Substitutions in a helical minibinder against a Flavobacterium nucleotidyl transferase domain

The target was a polymerase nucleotidyl transferase domain-containing protein from Flavobacterium, possibly a single domain of it. Its site spanned strands, helices and loops, and mixed hydrophobic side chains with charged ones.

Target sequence: MEVNIINEIKTIAERYCDHSFFVFGSYITNGKTYGDIDILIIYKTIDHIEQIRRDFQKINSYEIFHLMFLSYEEEEEIKFIKKVEAVDISGNWQL

Starting binder, 69 residues: QARLTIEERRRYLELYRAILRALFELQEQLEALAERHPDDPDAREEFRELRKQFLELMKEMFRAFREAQ

Modelled complex:
């Protein structure tokens, strides 16, 4: 994942403090720097979905972003973050 | 606890990606349903049922892949 793409995703995440943003998928683990990028967004109250999708569409990149939205309760039940080894782009990665 | 061949692992990964893509598409359909009929009780019930199926499909995807590894 290129540093510029990561920074653009972080910039979007900063606009939505009630949402937690994660990146997952094979493009992180296989050293590829472009292609489809999978984003997991965890929310307390479902809000801003259209605005978030528009923000990702504005990123000046040939990457295709796929967004998945889960509530905190749904994530607690499924454990999606752990199962796909999603990387938290809104906080500290060394926990 | 069966061991998988390289070809079988490749097919599982392809299936996982196909299901995940379908979940991304279903997520967008659920969003459109909610937006189109926000105050219709029948539409809200339909959304709830589809969301439940969405989450169950996601769980089955992970369960099947865990057992294959």

All structures were computed, and every effect on binding was a call from a model's assessment of the interface, not a measurement.

At the start, the binder's first helix laid L20, L23, F24 and Q27 against target F24, D38 and the H66 to F69 strand, while binder E28 and E31 paired with target R53. On the second helix, R51 reached target F69 and E74, and F54, L55, M58 and F62 covered a mostly hydrophobic patch running from target M68 to V84. Each design added substitutions to the incumbent, the best binder so far.

Design 1, F24V with Q27N, probably left the binder holding the target far less tightly, according to the prediction. Binder F24 had lain across target D38, H66, L67 and M68. Valine kept H66 and M68 and met the target's own F24, but lost D38 and L67. Binder N27 hydrogen-bonded to the target F69 backbone. Both side chains were shorter, so lost reach was a plausible cause.

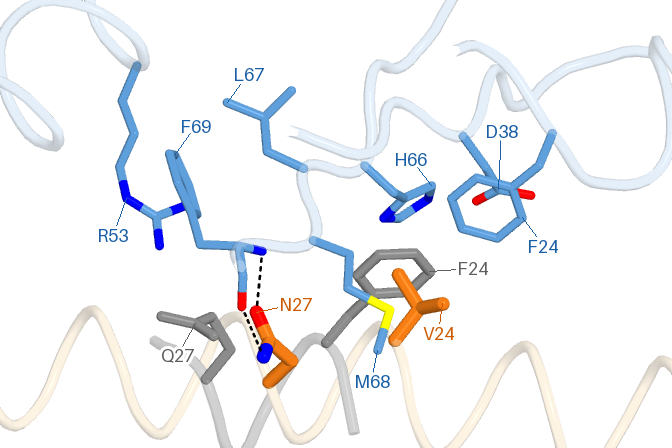
F24V and Q27N near target D38 and H66 to F69, with old side chains gray, new ones orange and target residues blue. Here and below, any dashes link polar atoms that lie close in one sampled model; some don't hold up in repeat predictions, and the text doesn't count them.

Design 2, A34R with Q69R, was predicted to bind better than the incumbent. Neither original residue had a steady contact. On the first helix, R34 now rested on target I46, as arginine's long aliphatic stem allows, while the terminal R69 grazed target K83. Binder Q27 also gained a hydrogen bond to the target L67 backbone and contact with M68. The credit could not be divided, and both substitutions were carried forward.

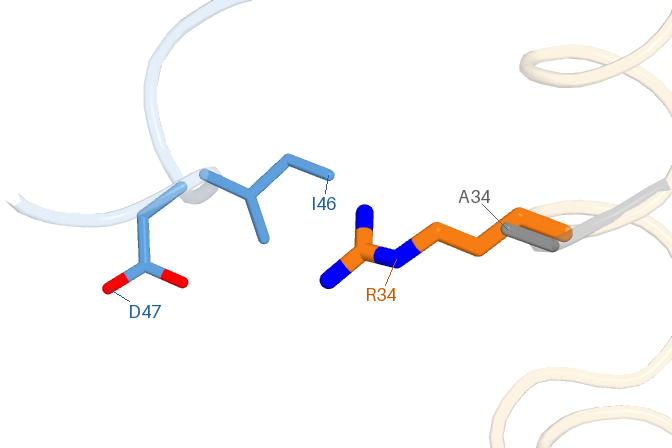
A34R beside target I46 and D47.

Design 3 was L23F with E31W, and its computed effect was unfavorable for binding. Like the leucine, binder F23 only skimmed target M68. W31 spread over target I46, I49, R53 and F69, but gave up the glutamate's salt bridge to R53. Although binder E35 picked up a bridge to that arginine, the broader coverage apparently did not make up for the changes.

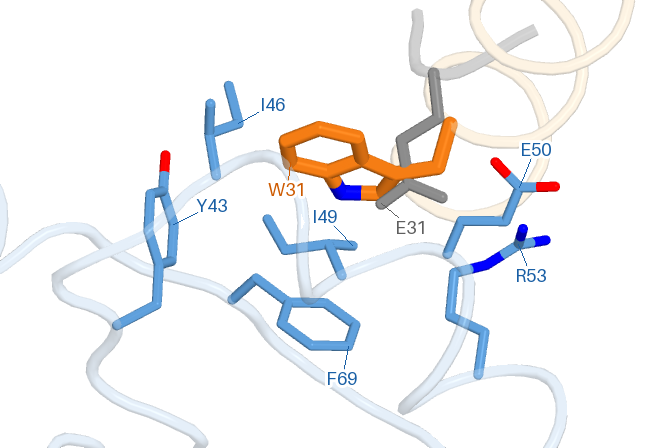
E31W among target I46, I49, R53 and F69.

When design 4 introduced Y16Q and F62Y, the predicted verdict was severe impairment. The model could not place the binder reliably. Binder Y16 had only brushed target V84, whereas F62 had sat among target I78, F80, K83 and V84. A hydroxyl may be costly in that largely nonpolar pocket, though losing the ring at position 16 could also have mattered.

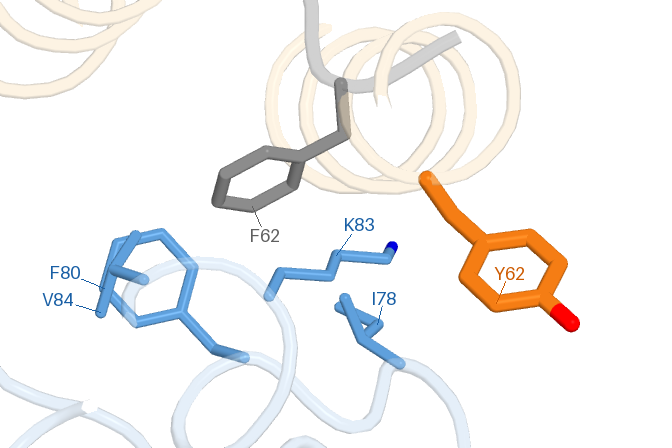
F62Y with target I78, F80, K83 and V84.

Design 5, F24N with Q27N, probably weakened modelled binding greatly. No dependable binding arrangement emerged. In the incumbent, binder F24 covered the target strand and Q27 hydrogen-bonded to its backbone at L67 and F69. Small, polar asparagines presumably supplied neither the ring's surface nor the glutamine's length.

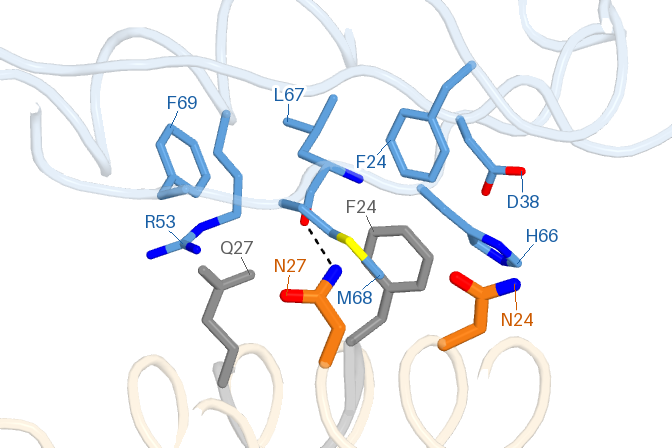
F24N and Q27N near target D38 and H66 to F69.

Against the incumbent, design 6, E35M with L55M, was predicted to be a poorer binder. Binder E35 had lain against target E50, like charge beside like, and methionine removed the pairing without finding a steady partner. Binder position 55 moved from target E74 to I78. Binder R51 also lost its hydrogen bond to target F69, and binder M58 left target M68, which may have outweighed new contacts near the binder's C-terminus.

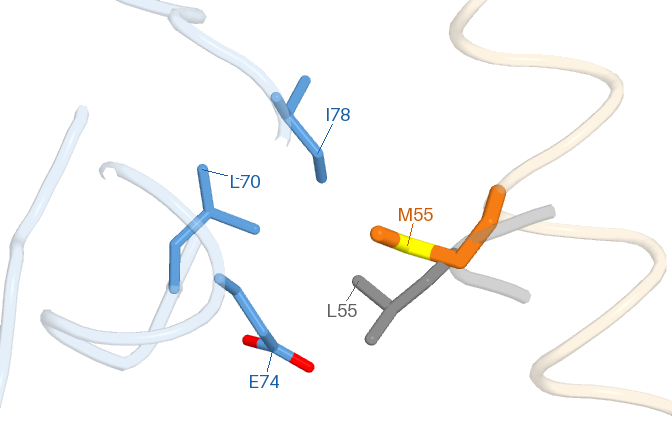
L55M near target L70, E74 and I78.

For design 7, R51D with F62G, the computed effect was strongly unfavorable. The complex had no trustworthy pose. Binder R51 had bonded to the target F69 backbone and paired with E74, an acid that aspartate would tend to repel. Glycine removed the ring from the pocket at target F80 and is also a poor helix former. Either change could have been enough.

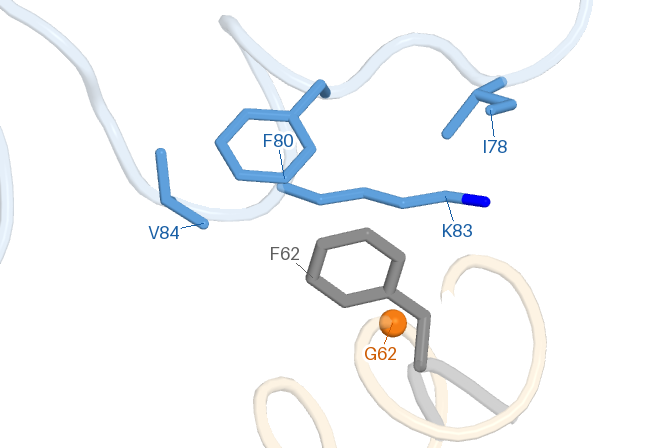
F62G near target I78, F80, K83 and V84, with the variant laid onto the earlier design's pose.

With R51H and F54Y introduced in design 8, the predicted verdict was impairment. Binder H51 hydrogen-bonded to target E74, but the salt bridge and the bond to the target F69 backbone were gone. Binder Y54 made only glancing contact with target M68, where phenylalanine had packed. A shorter, mostly neutral histidine and a more polar ring each seemed a looser match.

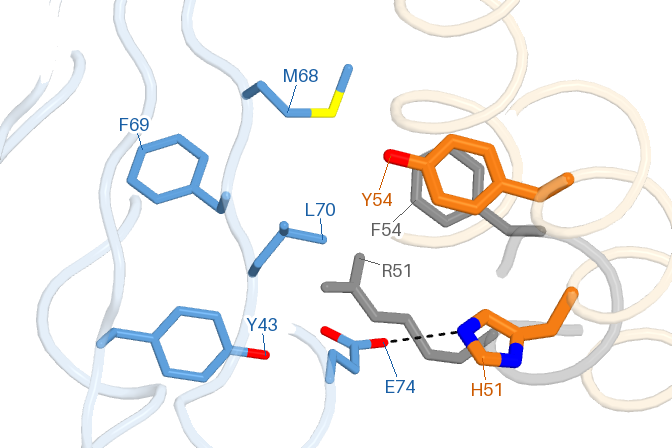
R51H and F54Y near target M68, F69, L70 and E74.

Design 9, E35Q with R51Q, probably left the binder bound less tightly in the model. Binder Q35 shed the charge beside target E50 and only grazed it. Binder Q51 held no steady contact, giving up both target E74 and F69. Any relief of repulsion at position 35 seemed too small to pay for the lost arginine.

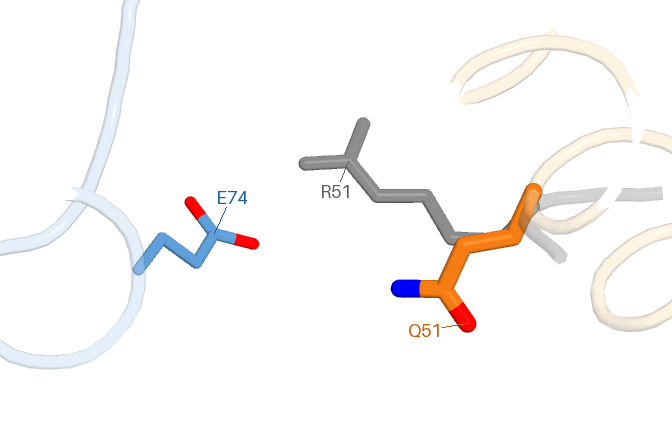
R51Q near target E74, with the old binder laid onto the new pose.

Design 10, L23W with F62Y, was predicted to bind much more poorly than the incumbent. Its placement was too uncertain to read contacts from. Binder L23 had only skimmed target M68, and tryptophan might not have fitted there. F62Y had now accompanied the same outcome with different partners, which cast suspicion on the hydroxyl without isolating it.

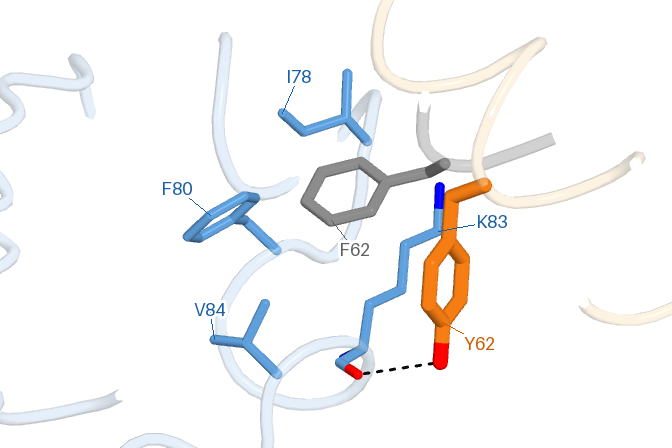
F62Y amid target I78, F80, K83 and V84.

Design 11 paired R17M with E31K, and the computed effect was heavily unfavorable. No reliable complex was obtained. Binder R17 had made only slight contact with target S26, but E31 had rested on target I49 and paired with R53. Lysine would set a positive charge beside that arginine, making it the likelier culprit.

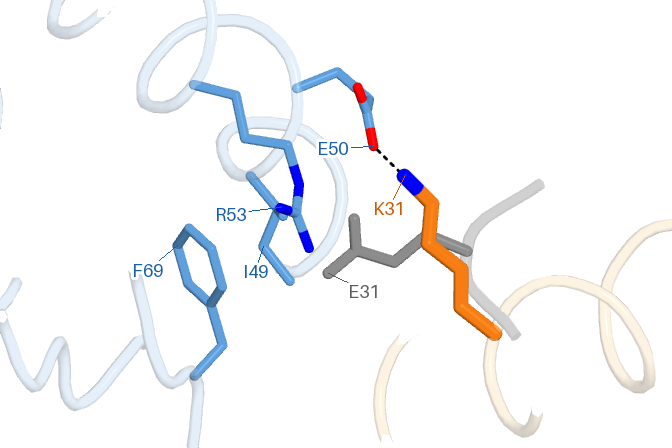
E31K near target I49, E50, R53 and F69.

Once design 12 introduced E28D and E35I, the predicted verdict was impairment. Binder D28 kept the salt bridge to target R53 but no longer packed on it, and binder E31 lost its own bridge there. Binder I35 lay against target E50. The looser hold on R53 was a possible cause, as was the lower helix propensity of both new residues.

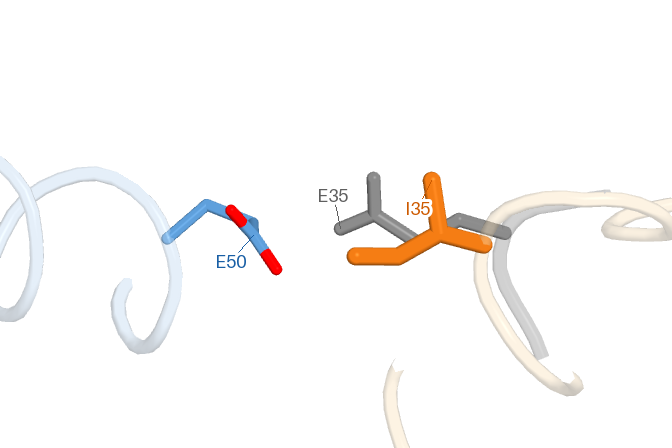
E35I beside target E50.

Design 13, F24I with E35K, probably left predicted binding far weaker. Binder K35 turned the like-charge pairing with target E50 into a salt bridge. Binder I24, however, kept only target H66 and M68, losing D38 and L67 as valine had. Second-helix contacts with target M68, F69 and E74 also slipped. A branched aliphatic side chain seemed a poor stand-in for the flat ring, even alongside a new charge pair.

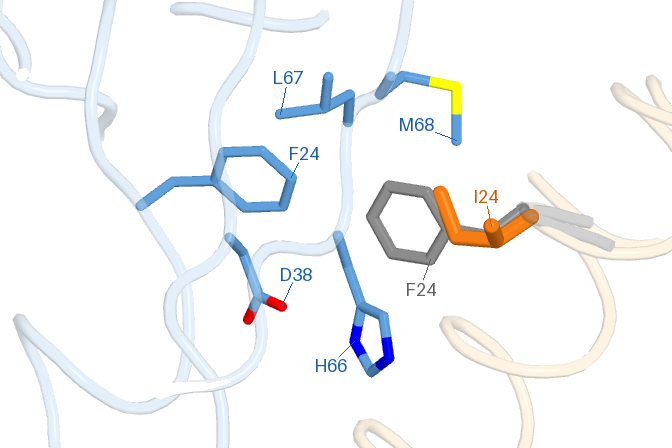
F24I near target D38, H66, L67 and M68.

Against the incumbent, design 14, R17D with R63D, was predicted to be a better binder. Binder position 17 traded a light touch on target S26 for a like-charge approach to D38, and position 63 had no steady contact before or after. Binder Y16 and L20 gained packing on target G25 and D38 respectively, while the second helix lost the same contacts as in design 13. The contacts did not clearly explain the gain. Both substitutions were carried forward.

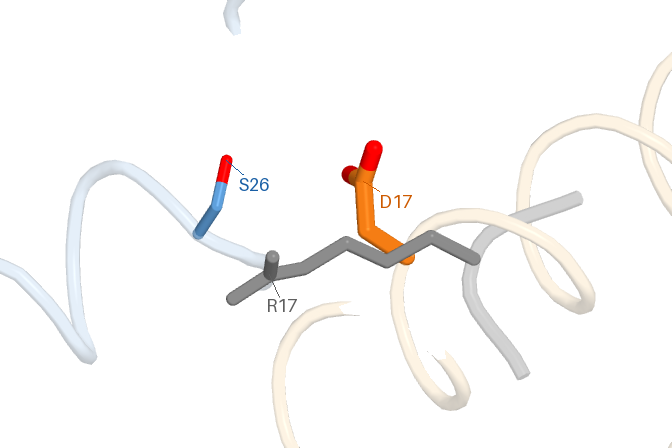
R17D near target S26.

Design 15 was I19M with E35L, and its computed effect was strongly unfavorable. Binder position 19 stayed off the target, and L35 settled on target E50, which the glutamate no longer steadily touched. Contacts were gained with target F24, R53 and F69, but binder Y16, L20 and M61 lost their packing on target G25, D38 and F80. This suggested a shifted pose, though the size of the drop remained unexplained.

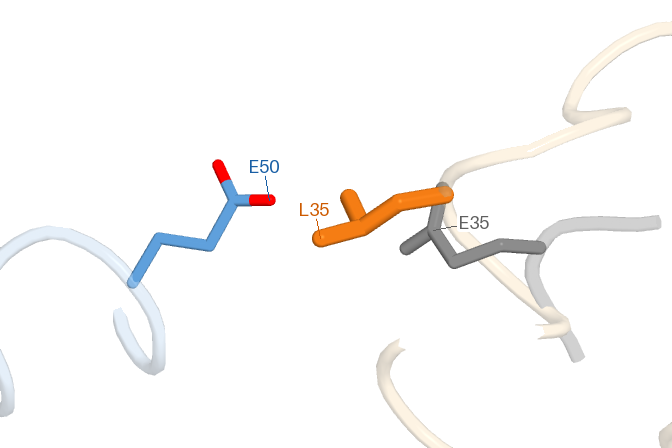
E35L beside target E50.

When design 16 introduced Q27N and F54Y, the predicted verdict was major impairment. Binder N27 kept the hydrogen bond to the target F69 backbone but lost L67 and M68, while binder Y54 only brushed target M68 and L70. Salt bridges to target D38 and R53 also disappeared. Asparagine, one methylene shorter than glutamine, was apparently unable to span both backbone sites.

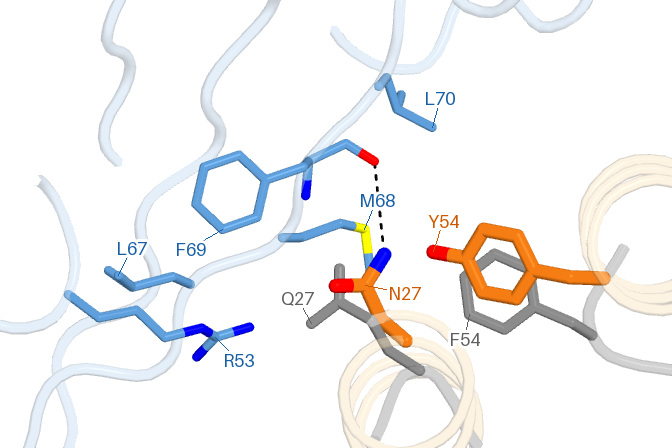
Q27N and F54Y near target L67, M68, F69 and L70.

Design 17, F24V with F62L, probably left the binder far less tightly bound in the model. Binder V24 again lost target D38 and L67. Binder L62 kept target F80 and K83 but no longer reached I78 or V84. Both replacements were hydrophobic, which suggested that the rings' size and shape mattered too.

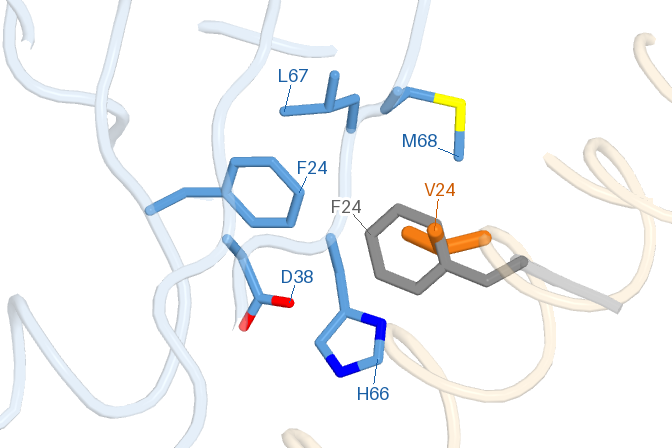
F24V near target F24, D38, H66, L67 and M68.

Design 18, Y16H with Q27N, was predicted to bind far worse than the incumbent. The model settled on no credible arrangement. Binder Y16 had lain on target G25 and hydrogen-bonded to its backbone, while Q27 had bonded to the target strand. Each replacement could still form hydrogen bonds but may have been too short to preserve these.

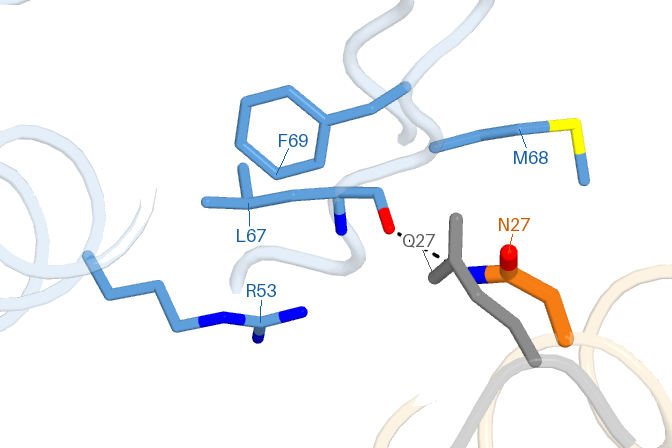
Q27N near target L67, M68 and F69.

For design 19, F24V with E67A, the computed effect was strongly unfavorable. Binder V24 retained only target H66, losing D38, L67 and M68. Binder position 67 had no steady contact in either form, so the missing ring was the likeliest cause, although an indirect effect of the alanine was not excluded.

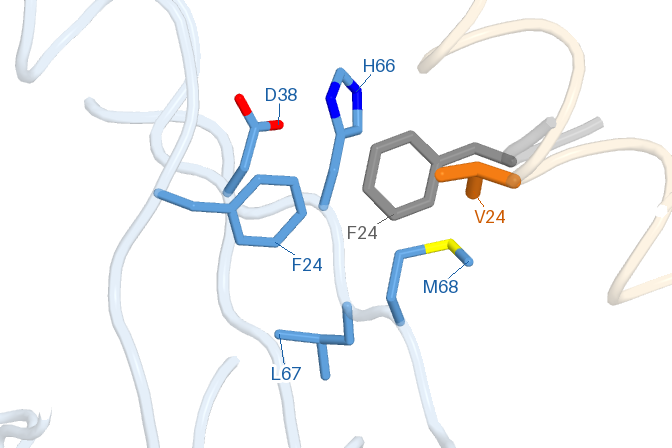
F24V against target D38 and H66 to M68.

The best design overall was design 14, carrying R17D, A34R, R63D and Q69R. It was predicted to bind better than the start, with a confidently modelled interface.

Final sequence: QARLTIEERRRYLELYDAILRALFELQEQLEALRERHPDDPDAREEFRELRKQFLELMKEMFDAFREAR

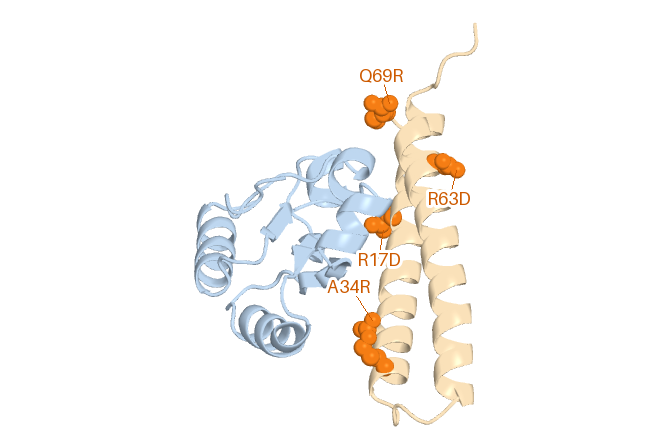
The whole final complex, with the target pale blue, the binder pale orange and side chains that differ from the start as orange spheres.

The predictions favored phenylalanine at binder position 24, over target D38 and H66 to M68, and at 62, among target I78, F80, K83 and V84. They favored glutamine at 27, long enough to bond to the backbone of both target L67 and F69. Every design that altered one of these fared far worse, although substitutions always came in pairs.

Around that core, the predictions favored glutamate at binder position 31 for target R53, arginine at 51 for target E74, tyrosine at 16 on target G25, and phenylalanine at 54 on target M68. Gains came with changes at the margins: arginines at binder 34 and 69, which finally lay on target I46 and paired with target E85, and aspartates at 17 and 63, whose role was unclear. The predictions argued against shrinking the core side chains, adding hydroxyls at binder 54 or 62, and removing or reversing the charges at 31 and 51. No design that replaced binder E35 came out ahead, so an apparent charge clash was not in itself a reason to change a residue.